A minibinder against 2-C-methyl-D-erythritol 2,4-cyclodiphosphate synthase

The surface that this binder covered on 2-C-methyl-D-erythritol 2,4-cyclodiphosphate synthase from Parabacteroides distasonis comprised a strand, the loops near it and a short helical stretch. It presented exposed backbone, nonpolar side chains and charges of both signs. Nothing was measured, and all structures and binding effects here were computed.

The target sequence was: MKIRVGFGYDVHALVPDRELWLGGIKIEHTLGLLGHSDADVLIHAICDALLGAANMRDIGYHFPDTAGEYKNIDSKILLRDTMRLLREAGYELGNIDATVAAERPKLNPHIPLMKKTLAEVMNVDEEDISIKATTTEKLGFTGRQEGISAYATVLIQRMGS

The starting minibinder, of 73 residues, was: MTSREESARQIRLAERDLARFPSHPSYELIYRIHGHIKRAFQNADGDRRLIEGAEANFRRFARAAREYVRRNQ

Predicted starting complex, target first:
């Protein structure tokens, strides 16, 4: 049984007049993430990790920003499509270990709902999804509240032969 | 092109677009600059100079983008 590892990293700027979407849920905040989609940086990092583990390039290859059909799209749809691509190739999720780096808002109260939401979207066991939040102690673009970044490491495995 | 060469290219593209932004502000240019900065970080491969360049662009971008969004509410 072949196990594969993937890694994803994404970053989005924080701007006024946008909703903040992280981990598939809307979080009340004064700033939101900039992007053509809902800019859910955690979902995007997870998608990149999944695609990378499967040697399928990255999220931008499969869901280009220039395609009108993805404008303002809910990133949960992108994650669902990513899982479909993996399963069609014969892969299933092992586990996810992800980190969101954000100074504000405080994310810890939201993590349980993120895990539940992502597990439902991916049709996987919630116990296979680990999400952590950290600050950078007021350093850099994160500490200046100029952007949020996310990191994801995943394992996938080929099911049967 | 190597990952680090791609990062450097994206830094230069962000710098070019940031220089043009005051004269020709638009959401299209905001999204383009944002994308260049994102790709610069994603391809930096831990290189300190590339990360510092992308960070400098990000700081300039964040200020300009917020001012534009506020004025066009």
């Amino acid at each position: 049984m072949k196990i594969r590892v993937g890694f994803g990293y994404d970053v989005h700027a924080l701007v006024p007049d946008r909703e903040l979407w992280l981990g598939g849920i809307k979080i009340e905040h004064t700033l939101g993430l900039l992007g053509h989609s809902d800019a859910d940086v955690l979902i995007h990092a997870i998608c990149d990790a999944l695609l990378g583990a499967a040697n399928m390039r990255d999220i931008g290859y499969h869901f280009p920003d220039t395609a009108g059909e993805y404008k303002n799209i809910d990133s949960k749809i992108l994650l669902r499509d990513t899982m479909r691509l993996l399963r069609e190739a014969g892969y299933e999720l092992g586990n996810i270990d992800a980190t969101v780096a954000a100074e504000r808002p405080k994310l810890n109260p939201h993590i349980p709902l993120m895990k539940k939401t992502l597990a439902e979207v991916m049709n996987v066991d919630e116990e296979d999804i680990s999400i952590k939040a950290t600050t950078t102690e007021k350093l850099g673009f994160t500490g200046r509240q100029e952007g949020i970044s996310a990191y994801a490491t995943v394992l996938i495995q080929r099911m049967g032969s | 092109m190597t990952s680090r060469e791609e990062s450097a290219r994206q830094i230069r593209l962000a710098e070019r677009d940031l220089a043009r932004f005051p004269s020709h502000p638009s959401y299209e240019l905001i999204y383009r600059i944002h994308g260049h900065i994102k790709r610069a970080f994603q391809n930096a491969d831990g290189d300190r100079r590339l990360i510092e360049g992308a960070e400098a662009n990000f700081r300039r971008f964040a200020r300009a983008a917020r001012e534009y969004v506020r004025r066009n509410q």

The binder's second helix lay along target Tyr9 to Ala13 and the loop from Leu34 to His36. Its third helix reached target Phe141, Arg144, Glu146 and the loop around Pro16. Each variant was made by mutating the running best binder, initially this starting design.

The p.Tyr31Ser variant, set against the running best, was predicted to be a far weaker binder. The binder's tyrosine had rested on target Leu34, Gly35 and His36, whereas serine made a hydrogen bond to target Asp65. Binder Ile30 and His34 also lost contacts. A small hydroxyl side chain apparently could not replace the ring's broad coverage of the loop.

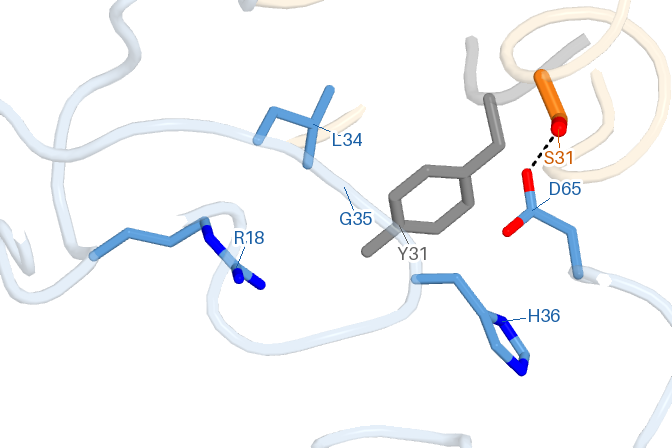
The p.Tyr31Ser mutation, with the old side chain gray, the new one orange, and target residues including Leu34, Gly35, His36 and Asp65 blue. Only one of the repeated predictions is pictured each time, with dashes for its possible hydrogen bonds; the discussion ignores those that don't recur across predictions.

Relative to the running best, p.Phe58Val greatly weakened the modelled association. Phe58, on the binder's third helix, had sat among target Val11, Ala13, Phe141 and Glu146. Valine could not be placed reliably, so it remained an inference that its short, branched side chain failed to span this largely nonpolar patch.

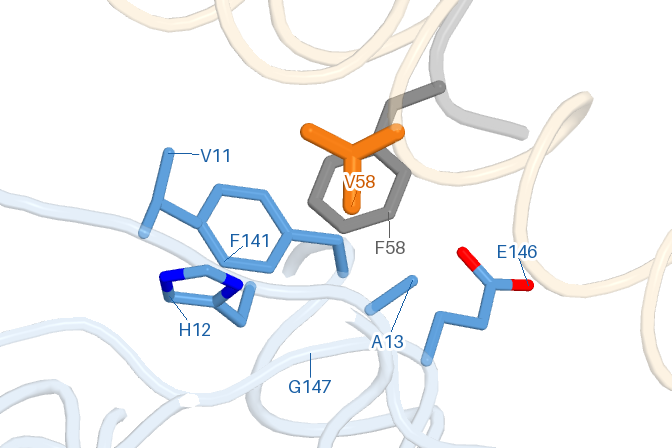
The p.Phe58Val mutation beside target Val11, Ala13, Phe141 and Glu146.

With the running best as the baseline, p.Lys38Asn/p.Ala65Ser lowered predicted affinity. Binder Lys38 had lain along the target strand in a salt bridge with Asp10. Asparagine offered neutral hydrogen bonds to Asp10 and the Val11 backbone instead. Binder Ser65 grazed target Val15 and Leu34, where alanine had made no lasting contact. The lost charge pair was a plausible cause, although the two mutations were not separated.

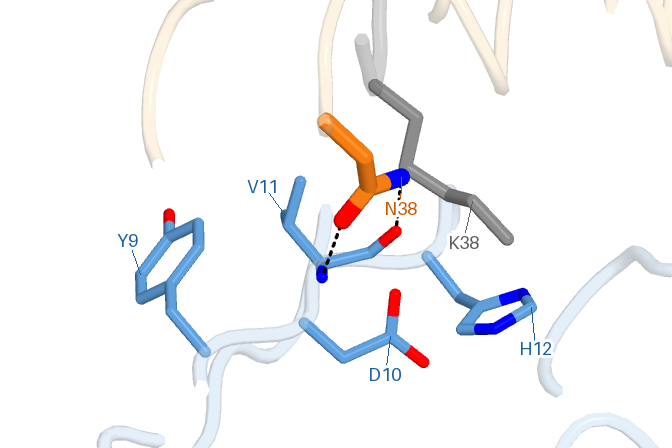
The p.Lys38Asn mutation beside target Tyr9, Asp10, Val11 and His12.

For p.Tyr31Arg/p.Glu55Phe, the computed consequence for complex formation was a large loss. The binder gave up both its ring against the target's Gly35 loop and its salt bridge from Glu55 to target Arg144. Neither new side chain had a dependable position, and the damage could not be apportioned from this variant.

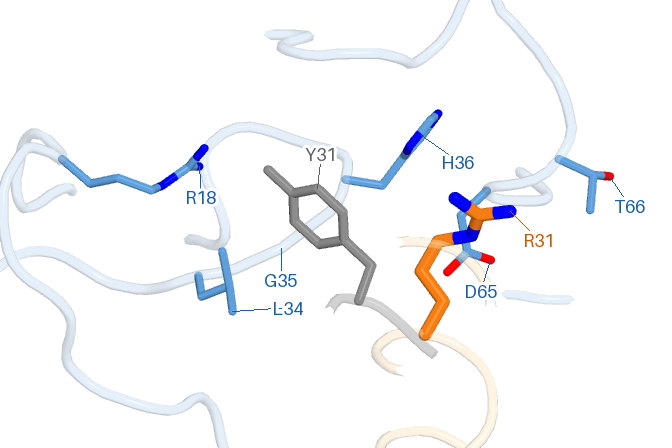
The p.Tyr31Arg mutation beside target Leu34, Gly35, His36 and Asp65.

The p.Glu55Asp variant was predicted to bind more strongly than the running best, and replaced it. Like glutamate, binder Asp55 formed a salt bridge with target Arg144 and a hydrogen bond to the Phe141 backbone. It packed against target Gly140 in place of Phe141 and added a backbone hydrogen bond with Arg144. An acid shorter by one methylene probably let the third helix settle more snugly while preserving the charge pair.

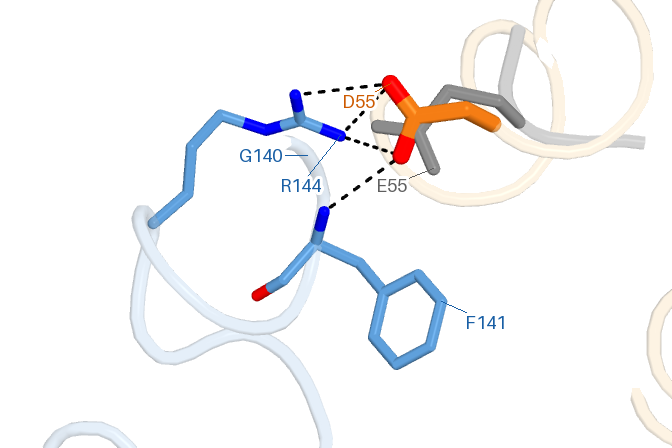
The p.Glu55Asp mutation beside target Gly140, Phe141 and Arg144.

Relative to the running best, p.Arg59Ser did not appreciably alter the predicted association, and was not retained. Binder Arg59 had lain against target Arg144, bringing two positive charges together, while serine formed a hydrogen bond to target Glu146. Any relief of repulsion may have been offset by lost packing, including that of binder Asp55 against target Gly140.

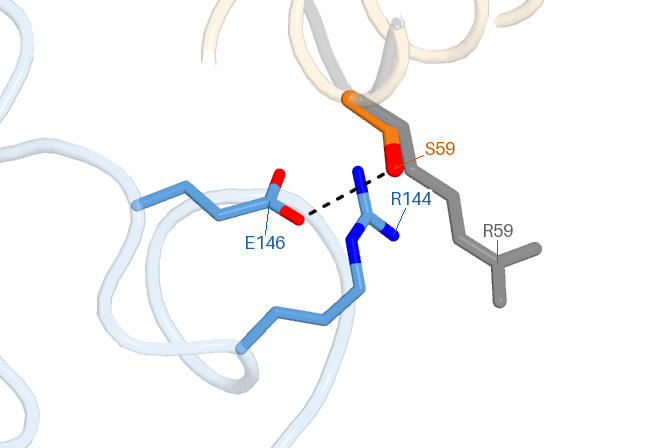
The p.Arg59Ser mutation beside target Arg144 and Glu146.

Against the same baseline, p.His34Asn/p.Arg59Ser raised computed affinity, and both mutations were carried forward. Binder His34 had touched target His12 and Leu34 and bonded to the Ala13 backbone. The smaller asparagine bonded to the Val11 backbone instead, and binder Ser59 again engaged target Glu146. Binder Tyr31 also gained a hydrogen bond to the backbone of target Gly35. Since the serine alone had made little difference, the gain appeared to require asparagine, by itself or in partnership. Its amide is well suited to pairing with an exposed strand edge.

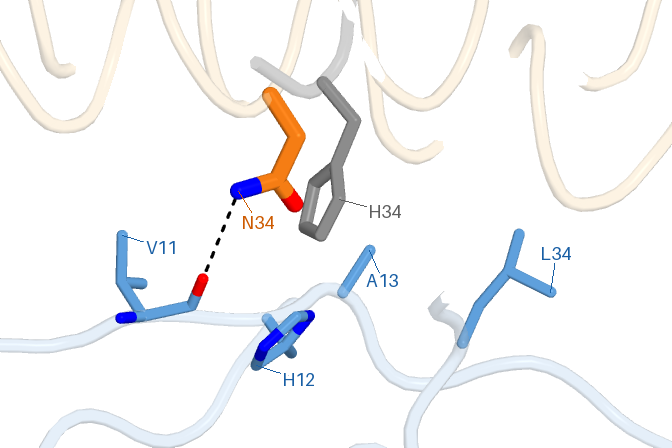
The p.His34Asn mutation beside target Val11, His12, Ala13 and Leu34.

The p.Asp55His mutation brought a large loss in predicted complex formation. Histidine leaned on target Phe141 but lacked the aspartate's hydrogen bond to that residue's backbone, its contact with Gly140 and its salt bridge with Arg144. This suggested that the site rewarded a compact negative charge more than ring contact.

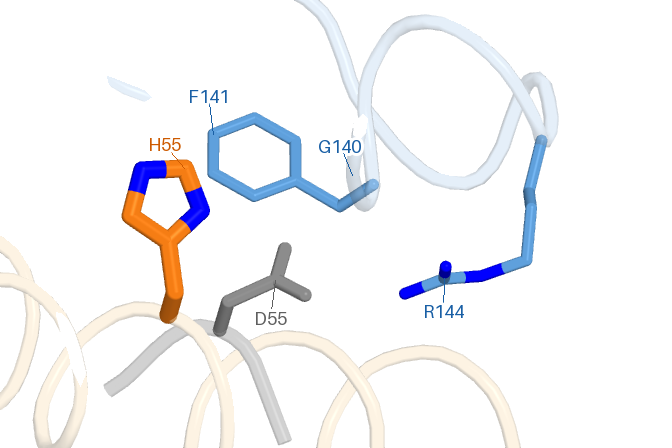
The p.Asp55His mutation beside target Gly140, Phe141 and Arg144.

The p.Tyr31Arg/p.Ser59Arg variant, set against the running best, was modelled as a roughly equivalent binder and was not kept. Binder Arg31 exchanged the tyrosine's contacts with target Gly35 and His36 for a salt bridge with Asp65. Binder Arg59 replaced the serine's hydrogen bond to target Glu146 with a salt bridge, but again approached Arg144. Gains and losses may have balanced. The tolerance of Arg31 here hinted that p.Glu55Phe had been the costly part of the earlier pair, though the backgrounds differed.

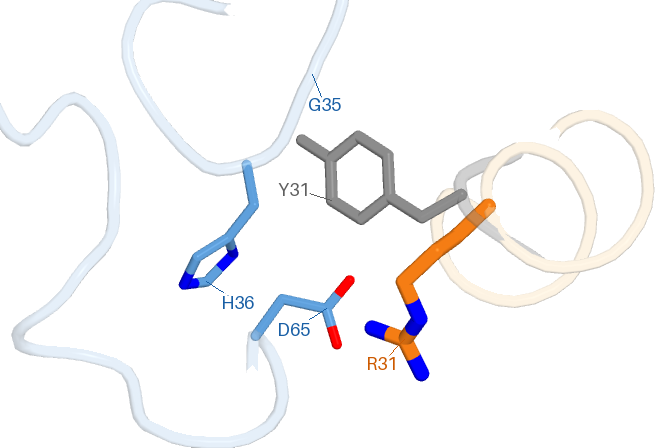
The p.Tyr31Arg mutation beside target Gly35, His36 and Asp65.

Relative to the running best, p.Lys38Ile sharply weakened the computed association. The binder's lysine had stretched over target Tyr9, Asp10 and Val11, pairing its charge with Asp10. Isoleucine only brushed these residues, and binder Asn34 lost its hydrogen bond to the strand. A branched hydrocarbon seemed to lack both the reach and the charge for this site.

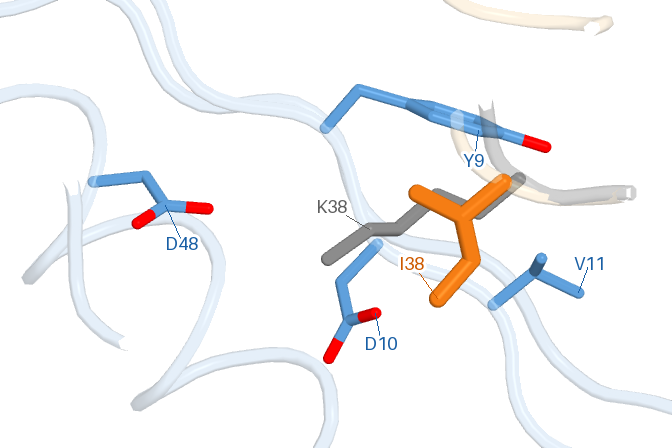
The p.Lys38Ile mutation beside target Tyr9, Asp10, Val11 and Asp48.

With the running best as the baseline, p.Phe41Tyr greatly lowered predicted affinity. Either ring, projecting from the binder's second helix, lay against target Tyr9 and Phe141. Some distant packing was lost, including that of binder Asp55 with target Gly140, but the local contacts did not explain the result. The cost of burying a hydroxyl was one possibility.

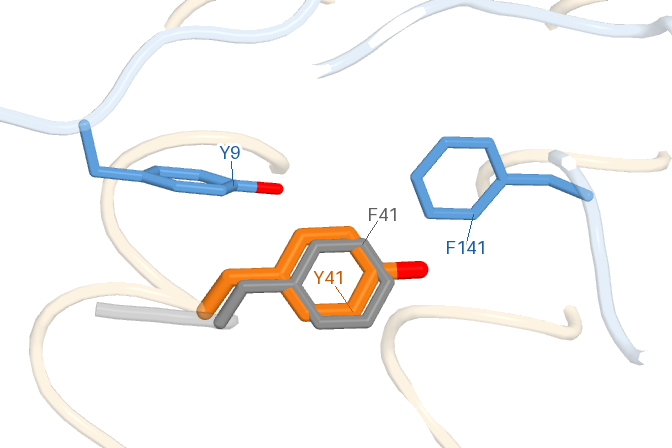
The p.Phe41Tyr mutation beside target Tyr9 and Phe141.

For p.Phe58Ile/p.Arg66Ser, the modelled consequence was a large loss of binding. Binder Ile58 retained target Ala13 and Phe141 but no longer reached Val11, Glu146 or Gly147. Binder Ser66 still touched target Pro16, without the arginine's hydrogen bonds to the Leu14 and Gln145 backbones. Either mutation could have contributed, although the result echoed that of valine, another beta-branched residue, at binder position 58.

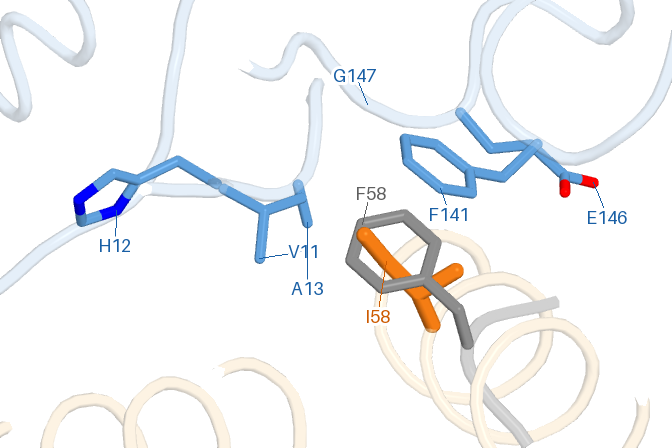
The p.Phe58Ile mutation beside target Val11, Ala13, Phe141, Glu146 and Gly147.

The p.Phe58Met variant was predicted to bind about as well as the running best, which kept its phenylalanine. Methionine lost contact with target Glu146 and Gly147 yet still covered Val11, Ala13 and Phe141. Spanning these nonpolar residues, as a long flexible side chain can, seemed more important than aromaticity.

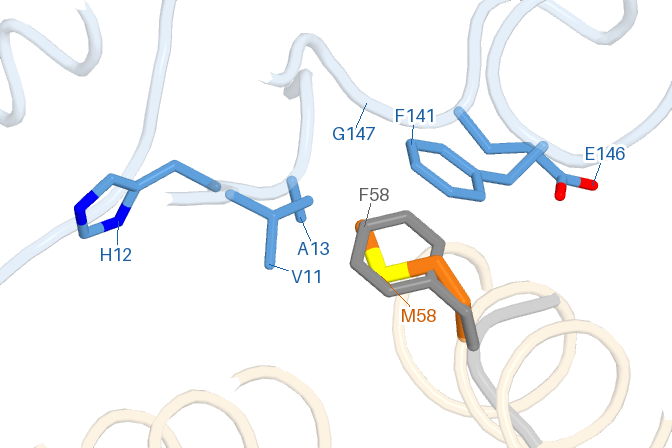
The p.Phe58Met mutation beside target Val11, Ala13, Phe141, Glu146 and Gly147.

Relative to the running best, p.Lys38His greatly weakened the predicted association. Histidine lay against target Tyr9 and bonded to its backbone, but gave up the lysine's contacts with Asp10 and Val11. Like asparagine and isoleucine, it made no salt bridge with Asp10, supporting the inference that this charge pair mattered.

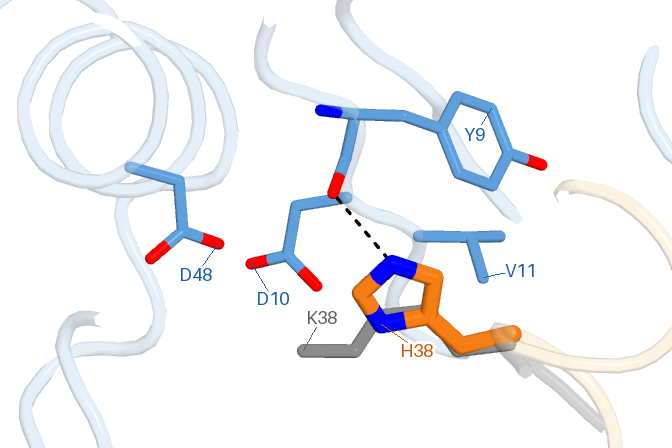
The p.Lys38His mutation beside target Tyr9, Asp10, Val11 and Asp48.

With the running best as the baseline, p.Ile30Leu slightly raised computed affinity and was adopted. The binder's leucine only skimmed target Leu34, against which isoleucine had packed, but binder Tyr27 and Tyr31 now settled onto that residue. The small gain may have come from this rearrangement or from leucine's greater preference for helices.

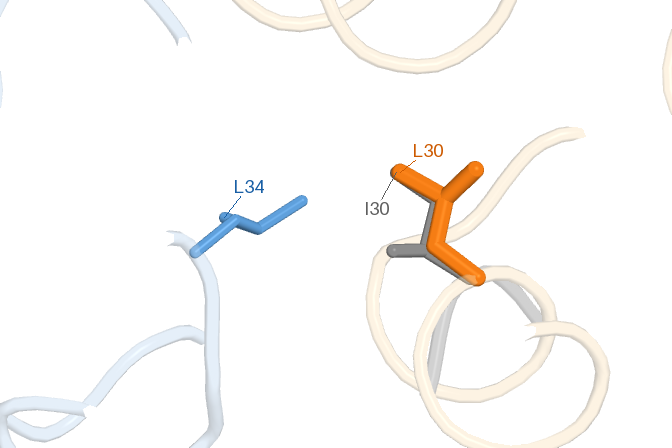
The p.Ile30Leu mutation beside target Leu34.

On this new background, p.Phe41Tyr produced a loss in predicted complex formation. Tyrosine preserved the ring contacts with target Tyr9 and Phe141, while binder Asp55 again parted from target Gly140. The recurrence suggested that the hydroxyl disturbed the fit nearby, though the contacts gave no firm explanation.

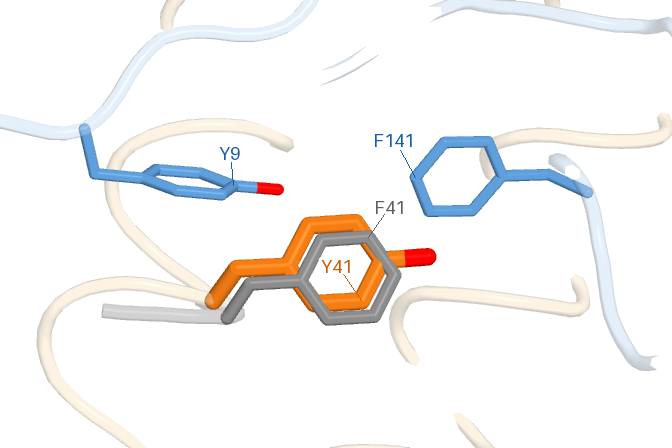
The p.Phe41Tyr mutation beside target Tyr9 and Phe141.

The p.Arg66Phe variant, set against the running best, was computed to be a comparable binder and was not adopted. The binder's arginine had bonded to the backbones of target Leu14 and Gln145 and touched Val15 and Pro16. Phenylalanine lay against target Pro16 and Leu31, and this nonpolar contact apparently compensated for the lost hydrogen bonds.

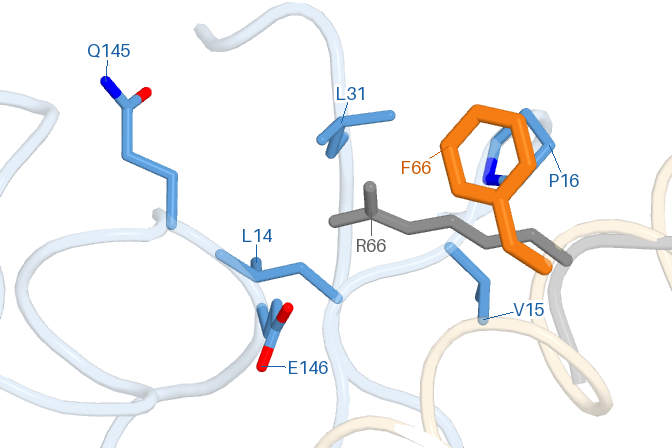
The p.Arg66Phe mutation beside target Leu14, Val15, Pro16, Leu31 and Gln145.

The best design overall carried p.Ile30Leu/p.His34Asn/p.Glu55Asp/p.Arg59Ser and was predicted to bind far better than the starting design.

Its sequence was: MTSREESARQIRLAERDLARFPSHPSYELLYRINGHIKRAFQNADGDRRLIEGADANFSRFARAAREYVRRNQ

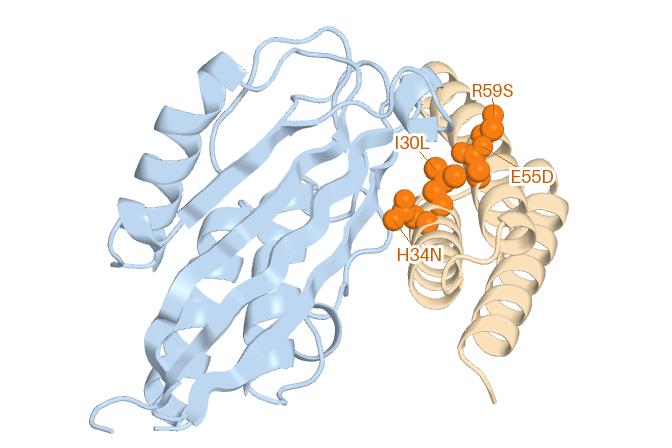
The whole final complex, with the target pale blue, the binder pale orange and the side chains that differ from the start as orange spheres.

The predictions favored a binder that covered the target's nonpolar patch and flanked it with two salt bridges. Binder position 58 called for a hydrophobic side chain able to span target Val11, Ala13 and Phe141, either phenylalanine or methionine, and position 41 for phenylalanine against target Tyr9 and Phe141. The preferred charges were binder Lys38 facing target Asp10 and a short acid, binder Asp55, facing target Arg144.

Around this core, the predictions favored binder Asn34 on the strand backbone, in company with Ser59, and slightly preferred leucine at position 30. Binder Tyr31 suited the target's Gly35 loop, though arginine was tolerated there alongside Arg59, and position 66 accepted arginine or phenylalanine. The binder changes to avoid were serine at 31, loss of the charge at 38 or 55, an added hydroxyl at 41, and short beta-branched side chains at 58.